# Replacements at the binder interface of a Suppressor of fused-like domain protein

## The target and its site

The target was a Suppressor of fused-like domain-containing protein from the bacterium Saccharopolyspora; the sequence may be one domain of it. All structures and outcomes below were computed, and none is an experimental finding.

Target sequence: MNLDVLRAHYARFLGDITESQSEDEIEIAQWVRPEFASVSTLGLCRKRITVIYPQELVCSVKPEQAGAAQVLVRATLEVIASSGRGMVHQSVISNPEPLLAETQIHGVLVAAHPYLDDEFNVLFGPEKSVLVDVMTLIPLTAAEAARARGGNAEELLDAFEAANPDLTDVTRPSAL

The binder was a minibinder of 76 residues.

Starting binder sequence: MSLSKLKKALEELNGKKMTPKEALEKYGFEPGPKPPALPPDAFIVYATDEDDPNKRYALIIIKDENGNVKLELKEI

The predicted pose of the binder on its target:
């Protein structure tokens, strides 16, 4: 798959690229818009990993928190690399210690992007073929990660809908 | 959910004239979290291998362009 198509897709939704770095044939790019910054992968979709669809990772945080998104994306890439398996929707990565220093963030929920148009979540090719499943990493507190453990996050998503927390703010309190 | 049950459904139902919902109900499957990439009327069912609990699988149940059900089994 030509990554220029993916890059254009990201630019359409995530704003202007501000930096990028390549590691192990995966580019990790940072994008900025007024509401949030995003860190994304380009090239994970080419890796020989066990997936339903080729996938990429995105984490969107407050503009001043882009370093946190870098940490969460890289931590998730390490989980994928060590297992040889891609992420599955509504799955959770969690850690007994905070993943982000000086925050309550202990994990991520893999989901559709909570704030962007549904069109962001999938890059389609000809005749609605799926080129890339764009997996958003939502930062979770320890209690939230524990609630969502087991691969079905329905109760947590209901709590988010009810409390309407700012899911881009890594310093937010738990919605639980 | 067992991988053997997913394989049996694939063998018996793939290509049959029925809806994805009818296929899901025939085997009493409980649908799992659906990727945004799947059509609204599609379903996905997750299972582990009975003989290797570290191996996970997904059965994707969709309607093809001819109105027949298409089942795809993938390791995940």
């Amino acid at each position: 798959m030509n990554l220029d198509v993916l890059r254009a897709h990201y630019a359409r939704f995530l704003g202007d690229i501000t930096e990028s770095q390549s590691e192990d044939e995966i580019e990790i790019a940072q994008w900025v818009r007024p509401e949030f910054a995003s860190v994304s992968t380009l090239g994970l979709c080419r890796k020989r990993i066990t997936v339903i669809y080729p996938q990429e990772l995105v984490c969107s945080v407050k503009p001043e928190q882009a370093g946190a998104a870098q940490v969460l994306v890289r931590a998730t890439l390490e989980v994928i690399a060590s297992s040889g398996r891609g992420m599955v929707h509504q799955s959770v990565i969690s850690n007994p210690e905070p993943l982000l220093a000086e925050t309550q963030i202990h994990g991520v929920l893999v989901a559709a992007h909570p704030y962007l148009d549904d069109e962001f979540n999938v890059l389609f090719g000809p005749e609605k073929s799926v080129l890339v499943d764009v997996m958003t990493l939502i930062p979770l507190t320890a209690a939230e990660a524990a609630r969502a453990r087991g691969g079905n996050a329905e109760e947590l998503l209901d709590a988010f809908e009810a409390a309407n927390p700012d899911l881009t703010d890594v310093t937010r309190p738990s919605a639980l | 959910m067992s991988l053997s049950k997913l394989k049996k459904a694939l063998e018996e139902l793939n290509g049959k004239k029925m809806t994805p919902k009818e296929a899901l109900e025939k085997y009493g499957f409980e649908p799992g979290p659906k990727p945004p990439a799947l059509p609204p009327d599609a379903f996905i069912v997750y299972a582990t291998d009975e003989d290797d609990p570290n191996k996970r699988y997904a059965l994707i149940i969709i309607k093809d362009e001819n109105g027949n059900v298409k089942l795809e089994l993938k390791e995940i």

In the starting model, the binder's loop from Pro33 to Leu38 lay against the target's His89, Gln90, Tyr53, Asn121, Val122 and Val130. Its strands and C-terminal end covered the target's Thr50, Ile52 and Val88, and a turn at Asn54 reached the target's Arg85. The site therefore mixed greasy and polar surface with one prominent positive charge. The starting design served as the first parent sequence.

## The proline loop and the Arg85 turn

Trial 1. Introducing p.Ala37Pro and p.Asn54Asp into the binder kept its predicted affinity for the target about the same. In its loop, Ala37 had packed on the target's Tyr53, Val122 and Val130; Pro37 held these and added Asp133. Residue 54 kept its backbone hydrogen bond to Arg85. The contacts changed little, in line with the outcome, and the parent sequence stayed as it was.

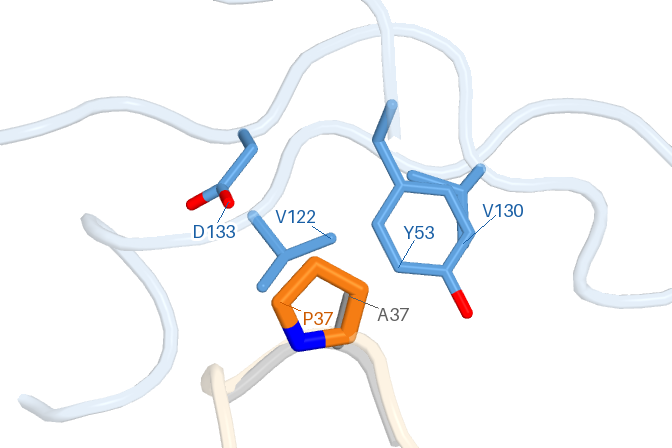
Close-up of p.Ala37Pro with the target's Tyr53, Val122, Val130 and Asp133; the old side chain is gray, the new one orange and the target's residues blue. Here and below, any dashes link polar atoms that lie close in one sampled model; some don't hold up in repeat predictions, and the text doesn't count them.

Trial 2. The binder carrying p.Ala37Pro, p.Asn54Asp and p.Lys55Gln was predicted to outperform the parent sequence in binding the target. The first two replacements made the same contacts as before. Lys55, in the same turn, had no steady partner, while Gln55 lightly touched the target's Arg85. As the first two alone had changed little, the gain pointed to residue 55, perhaps because a positive charge had been removed near Arg85. This triple variant became the parent sequence.

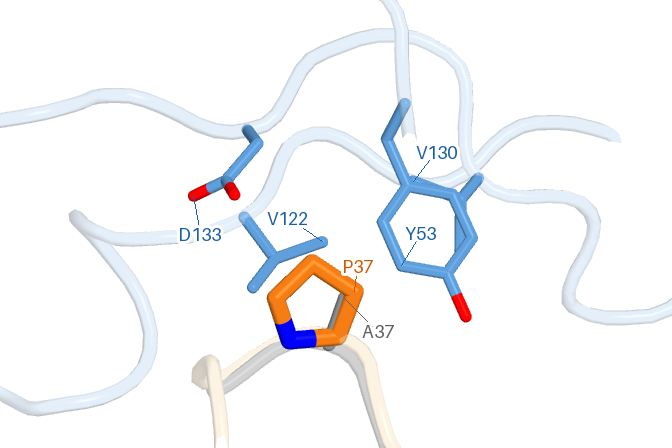
Close-up of p.Ala37Pro, from the variant with three replacements, with the target's Tyr53, Val122, Val130 and Asp133.

## The strands over Ile52 and Val88

Trial 3. With p.Tyr46Ile made in this binder, predicted binding to the target went down by a large margin. Tyr46, on the first strand, had packed on the target's Val88; Ile46 made no steady contact. The smaller side chain, without an aromatic ring, probably left Val88 poorly covered. The parent sequence was kept.

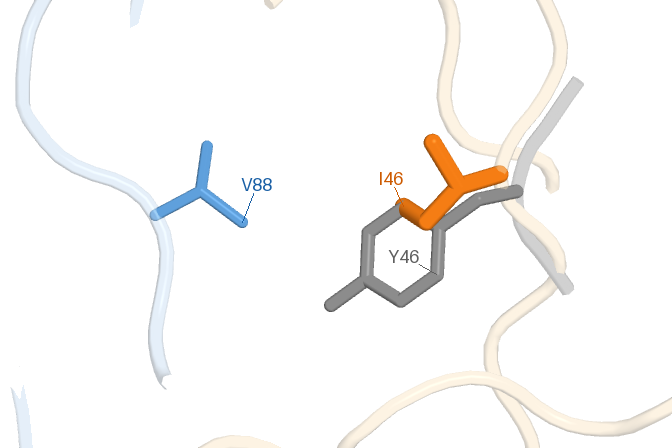
Close-up of p.Tyr46Ile with the target's Val88.

Trial 4. The affinity of the variant with p.Pro36Tyr and p.Lys74Phe was estimated to be far lower than that of the parent sequence. Pro36 had packed on the target's His89 and Asn121, and Lys74, on the third strand, on Ile52. Neither new side chain could be placed reliably in the model. Both were bulky aromatics, which may have fitted badly, but the pair could not be separated. The parent sequence stood.

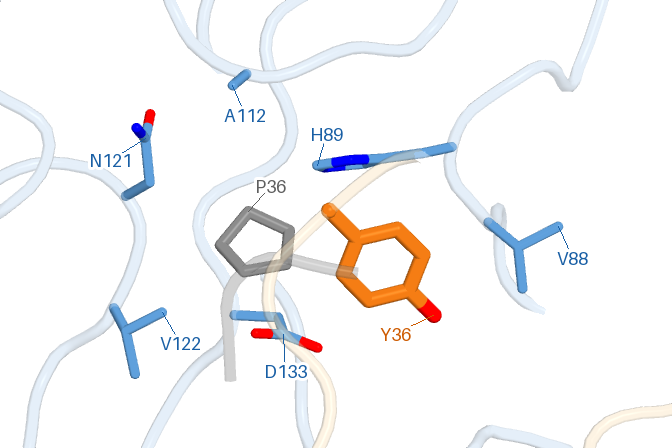
Close-up of p.Pro36Tyr with the target's Val88, His89, Ala112, Asn121, Val122 and Asp133.

Trial 5. The thing to know about p.Ile60Phe was that it greatly weakened the predicted interaction with the target. Ile60, on the second strand, had only grazed the target's Ile52, and Phe60 had no dependable placement. The larger ring may have been too big for the space. The parent sequence was retained.

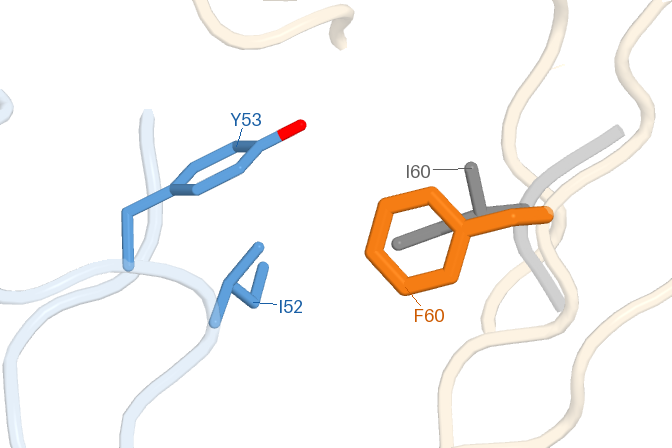
Close-up of p.Ile60Phe with the target's Ile52 and Tyr53.

Trial 6. When p.Ile44Val, p.Lys74Met and p.Glu75Gln were introduced into the parent sequence, predicted binding to the target declined sharply. Ile44 had lightly touched the target's Ile52, Lys74 had packed on Ile52, and Glu75 on Thr50. No replacement settled into a trustworthy position. Two charges were lost and one side chain shortened, but the trial could not say which mattered. The parent sequence did not change.

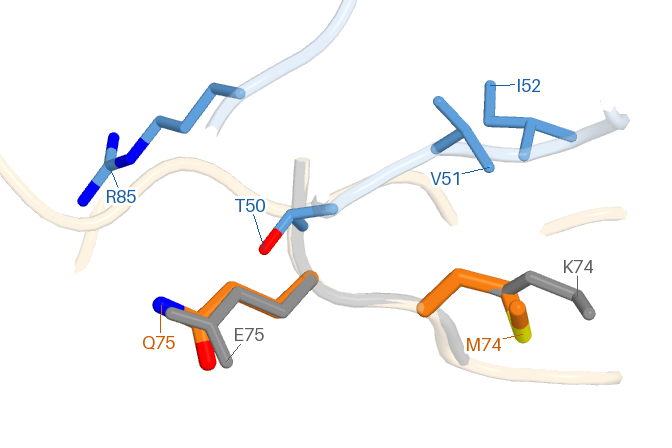
Close-up of p.Lys74Met and p.Glu75Gln, with the variant laid onto the earlier design's pose, and the target's Thr50, Val51, Ile52 and Arg85.

## Between the proline loop and the strands

Trial 7. Introducing p.Pro36Arg and p.Gln55Asn into the binder lowered its predicted affinity for the target by a wide margin. Pro36 had packed on the target's His89 and Asn121, and Gln55 had brushed Arg85; the model gave neither new residue a reliable position. A long, charged side chain in place of compact Pro36 was a plausible cause, though Asn55 could not be excluded. The parent sequence remained in place.

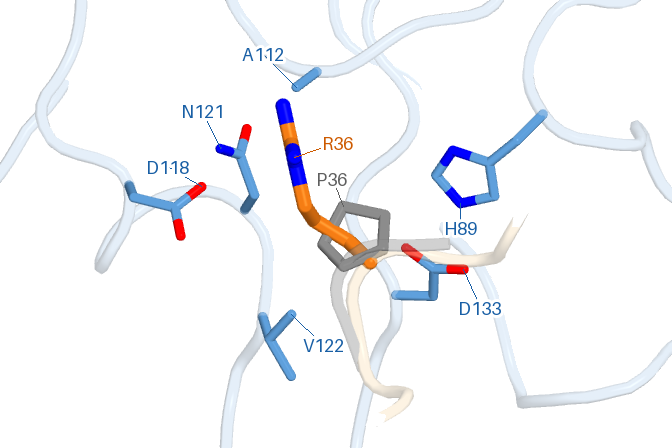
Close-up of p.Pro36Arg with the target's His89, Ala112, Asp118, Asn121, Val122 and Asp133.

Trial 8. The binder carrying p.Pro33Glu, p.Ala58Trp and p.Lys74Arg was predicted to underperform the parent sequence badly in binding the target. Pro33 had packed on the target's Gln90, Ala58 had lightly touched Ile52, and Lys74 had packed on Ile52. None of the new side chains was placed with confidence. Lys74Arg kept its positive charge, so charge loss there could not be the reason; the much larger Trp58 was one candidate among the three. The parent sequence held.

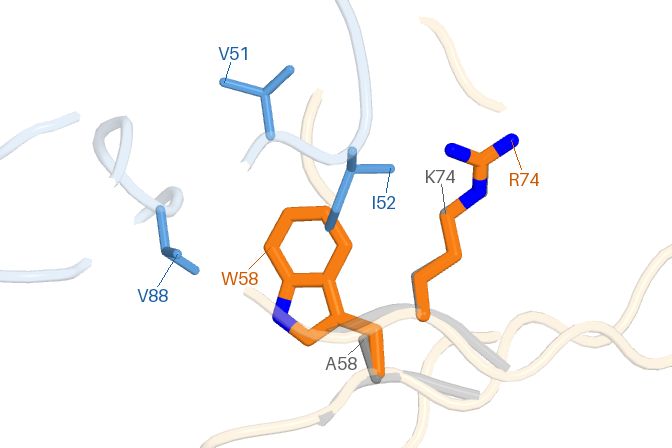
Close-up of p.Lys74Arg and p.Ala58Trp, with the variant laid onto the earlier design's pose, and the target's Val51, Ile52 and Val88.

Trial 9. With p.Ile60Gln made in this binder, predicted binding to the target went down. Gln60 gained a hydrogen bond to the target's Tyr53, and the binder's Glu75 gained a salt bridge with Arg85. Against that, Leu38 lost its packing on Tyr53 and Asp54 its backbone hydrogen bond to Arg85. A polar group probably suited this greasy strand position poorly. The parent sequence was unchanged.

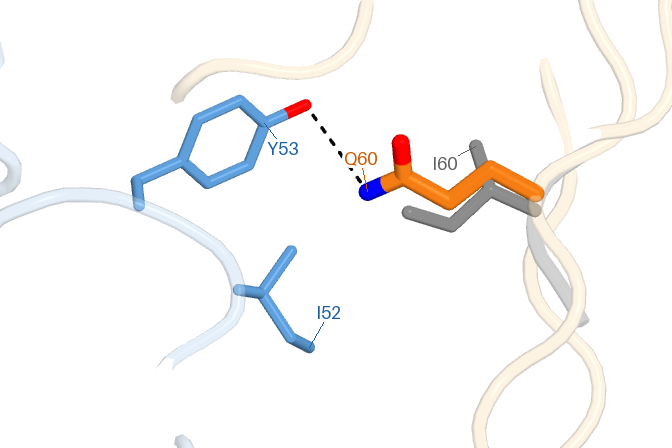
Close-up of p.Ile60Gln with the target's Ile52 and Tyr53.

Trial 10. The affinity of the variant with p.Asp54Tyr and p.Ile76Leu was estimated to be lower than that of the parent sequence. Leu76 kept Ile76's packing on the target's Ile52 and Val88 and its backbone hydrogen bond to Arg85. Tyr54 lost the one Asp54 had made to Arg85, and Glu75 lost its packing on Thr50. Losing a negative charge beside Arg85 may have contributed, but the two replacements were not tested apart. The parent sequence stayed.

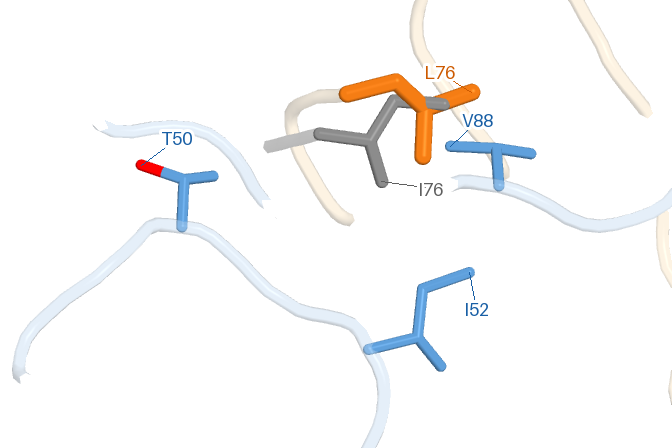
Close-up of p.Ile76Leu with the target's Thr50, Ile52 and Val88.

## Around Arg85, Val122 and Val130

Trial 11. The thing to know about p.Gln55Asp was that it left the predicted interaction with the target about as it was. Gln55 had only brushed the target's Arg85, whereas Asp55 formed a salt bridge with it. The contacts did not explain why this brought no gain. The parent sequence was not replaced.

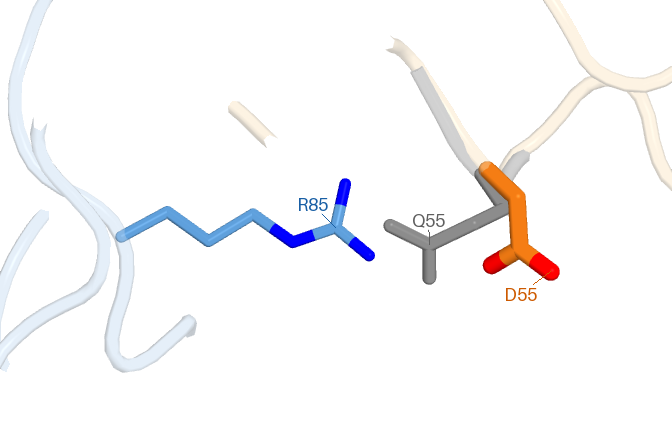
Close-up of p.Gln55Asp with the target's Arg85.

Trial 12. When p.Pro37Tyr and p.Leu38Lys were introduced into the parent sequence, predicted binding to the target declined sharply. Pro37 had packed on the target's Tyr53, Val122, Val130 and Asp133, and Leu38 on Tyr53. The model could not position either new residue reliably. Bulk at 37 and charge at 38 both suited a largely greasy patch poorly, but their shares were unknown. The parent sequence was kept.

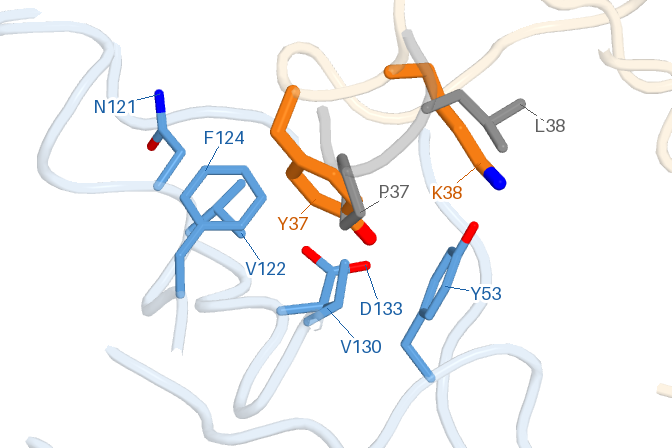
Close-up of p.Pro37Tyr and p.Leu38Lys, with the variant laid onto the earlier design's pose, and the target's Tyr53, Asn121, Val122, Phe124, Val130 and Asp133.

Trial 13. Introducing p.Pro37Val and p.Ile76Val into the binder lowered its predicted affinity for the target. Val37 kept all four of Pro37's contacts. Val76 still packed on the target's Ile52 but lost Val88 and the backbone hydrogen bond to Arg85. The shorter side chain at 76 was the likelier cause, although the pair was tested only together. The parent sequence was left alone.

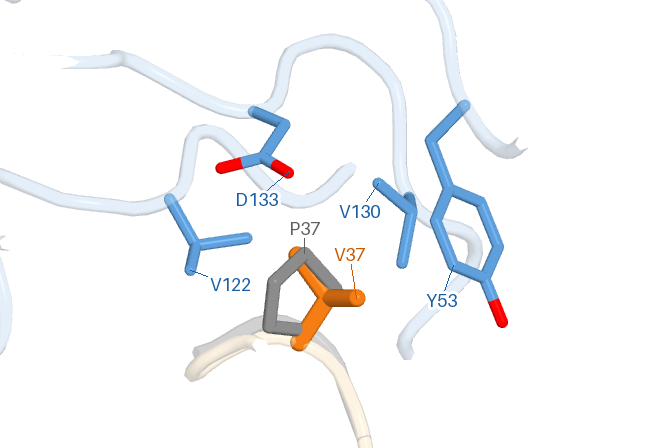
Close-up of p.Pro37Val with the target's Tyr53, Val122, Val130 and Asp133.

## Near Tyr53, Asn121 and Ile52

Trial 14. The binder carrying p.Ala42Leu was predicted to outperform the parent sequence in binding the target. Ala42, in a loop, had no steady contact; Leu42 lightly touched the target's Tyr53. Nearby, Pro33 gained His89, Pro35 gained Val122, and Pro36 exchanged His89 and Asn121 for Ala112, while Pro37 lost Tyr53. The larger greasy side chain may have helped settle the loop into this new arrangement. This variant became the parent sequence.

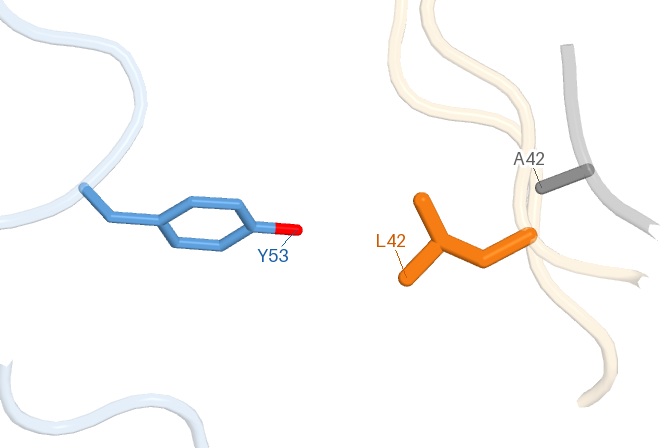
Close-up of p.Ala42Leu with the target's Tyr53.

Trial 15. With p.Pro35Gln and p.Ile62Ser made in this binder, predicted binding to the target went up. Pro35 had packed on the target's His89 and Val122. Gln35 packed on His89 and Asn121, and its side chain hydrogen-bonded to Asp133 and to the backbones of Asn121 and Val134. Residue 62, on the second strand, had no steady contact before or after. The polar Gln35 was therefore the likelier source of the gain, though Ser62 was never tested alone. This variant became the parent sequence.

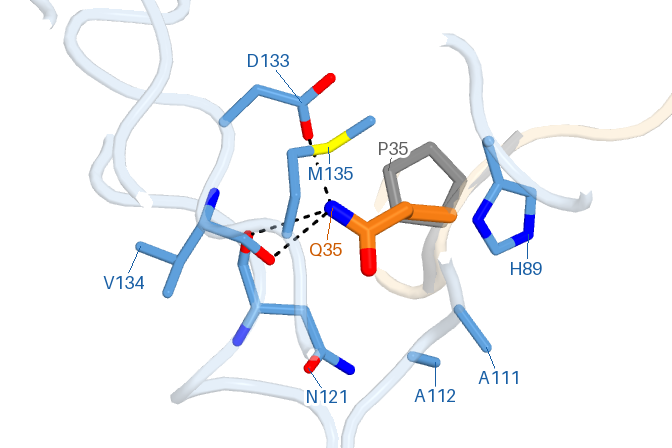
Close-up of p.Pro35Gln with the target's His89, Ala111, Ala112, Asn121, Asp133, Val134 and Met135.

Trial 16. The p.Ile44Phe variant's affinity for the target was estimated to be close to that of the parent sequence. Ile44, on the first strand, had packed on the target's Ile52; Phe44 did so too and added Tyr53. Meanwhile Leu38 lost Phe124 and Tyr46 lost Ile52, so gains and losses may have cancelled. The parent sequence from trial 15 stood as the overall best.

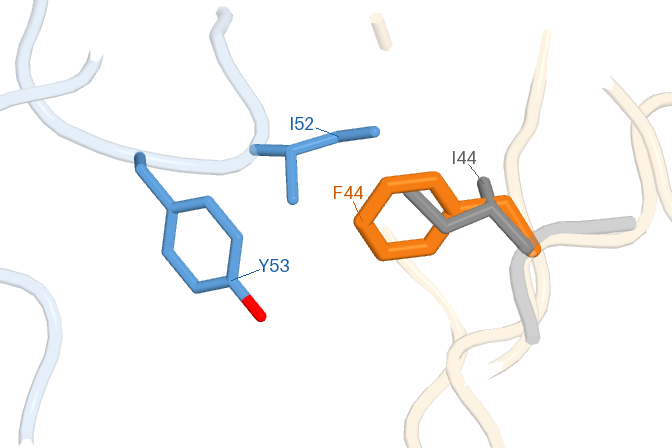
Close-up of p.Ile44Phe with the target's Ile52 and Tyr53.

Final binder sequence: MSLSKLKKALEELNGKKMTPKEALEKYGFEPGPKQPPLPPDLFIVYATDEDDPDQRYALIISKDENGNVKLELKEI

It was predicted to bind far better than the starting design, through a confidently modelled interface.

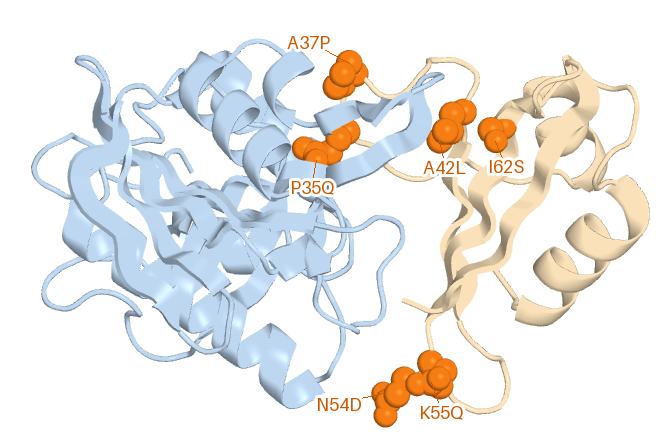
The whole final complex, with the target pale blue, the binder pale orange and the side chains that differ from the start as orange spheres.

## What this target wants from a binder

The predictions favored a close-fitting loop at binder positions 33 to 38. Position 35 appeared to want a polar side chain such as Gln, able to hydrogen-bond around Asn121, Asp133 and Val134. Position 36 seemed best left as compact Pro, since Tyr and Arg both came with steep predicted losses, though each had a partner. Pro also served well at 37, and Leu at 38. Leu at 42 was favored on its own evidence.

Over Ile52 and Val88, the predictions favored Tyr at 46 and Ile at 60, where both a larger aromatic and a polar replacement did worse. Position 44 accepted Ile or Phe about equally. Ile at 76 was the safest choice, as Leu and Val appeared only in weaker pairs. Lys74 and Glu75 were also best kept, although their replacements were never tested alone.

Facing Arg85, Asp at 54 and a neutral or negative side chain at 55 were favored over Lys55, with Asp55 no better than Gln55. The things to avoid were added positive charge near Arg85, bulk at tight loop positions, and loss of the greasy cover over Ile52 and Val88.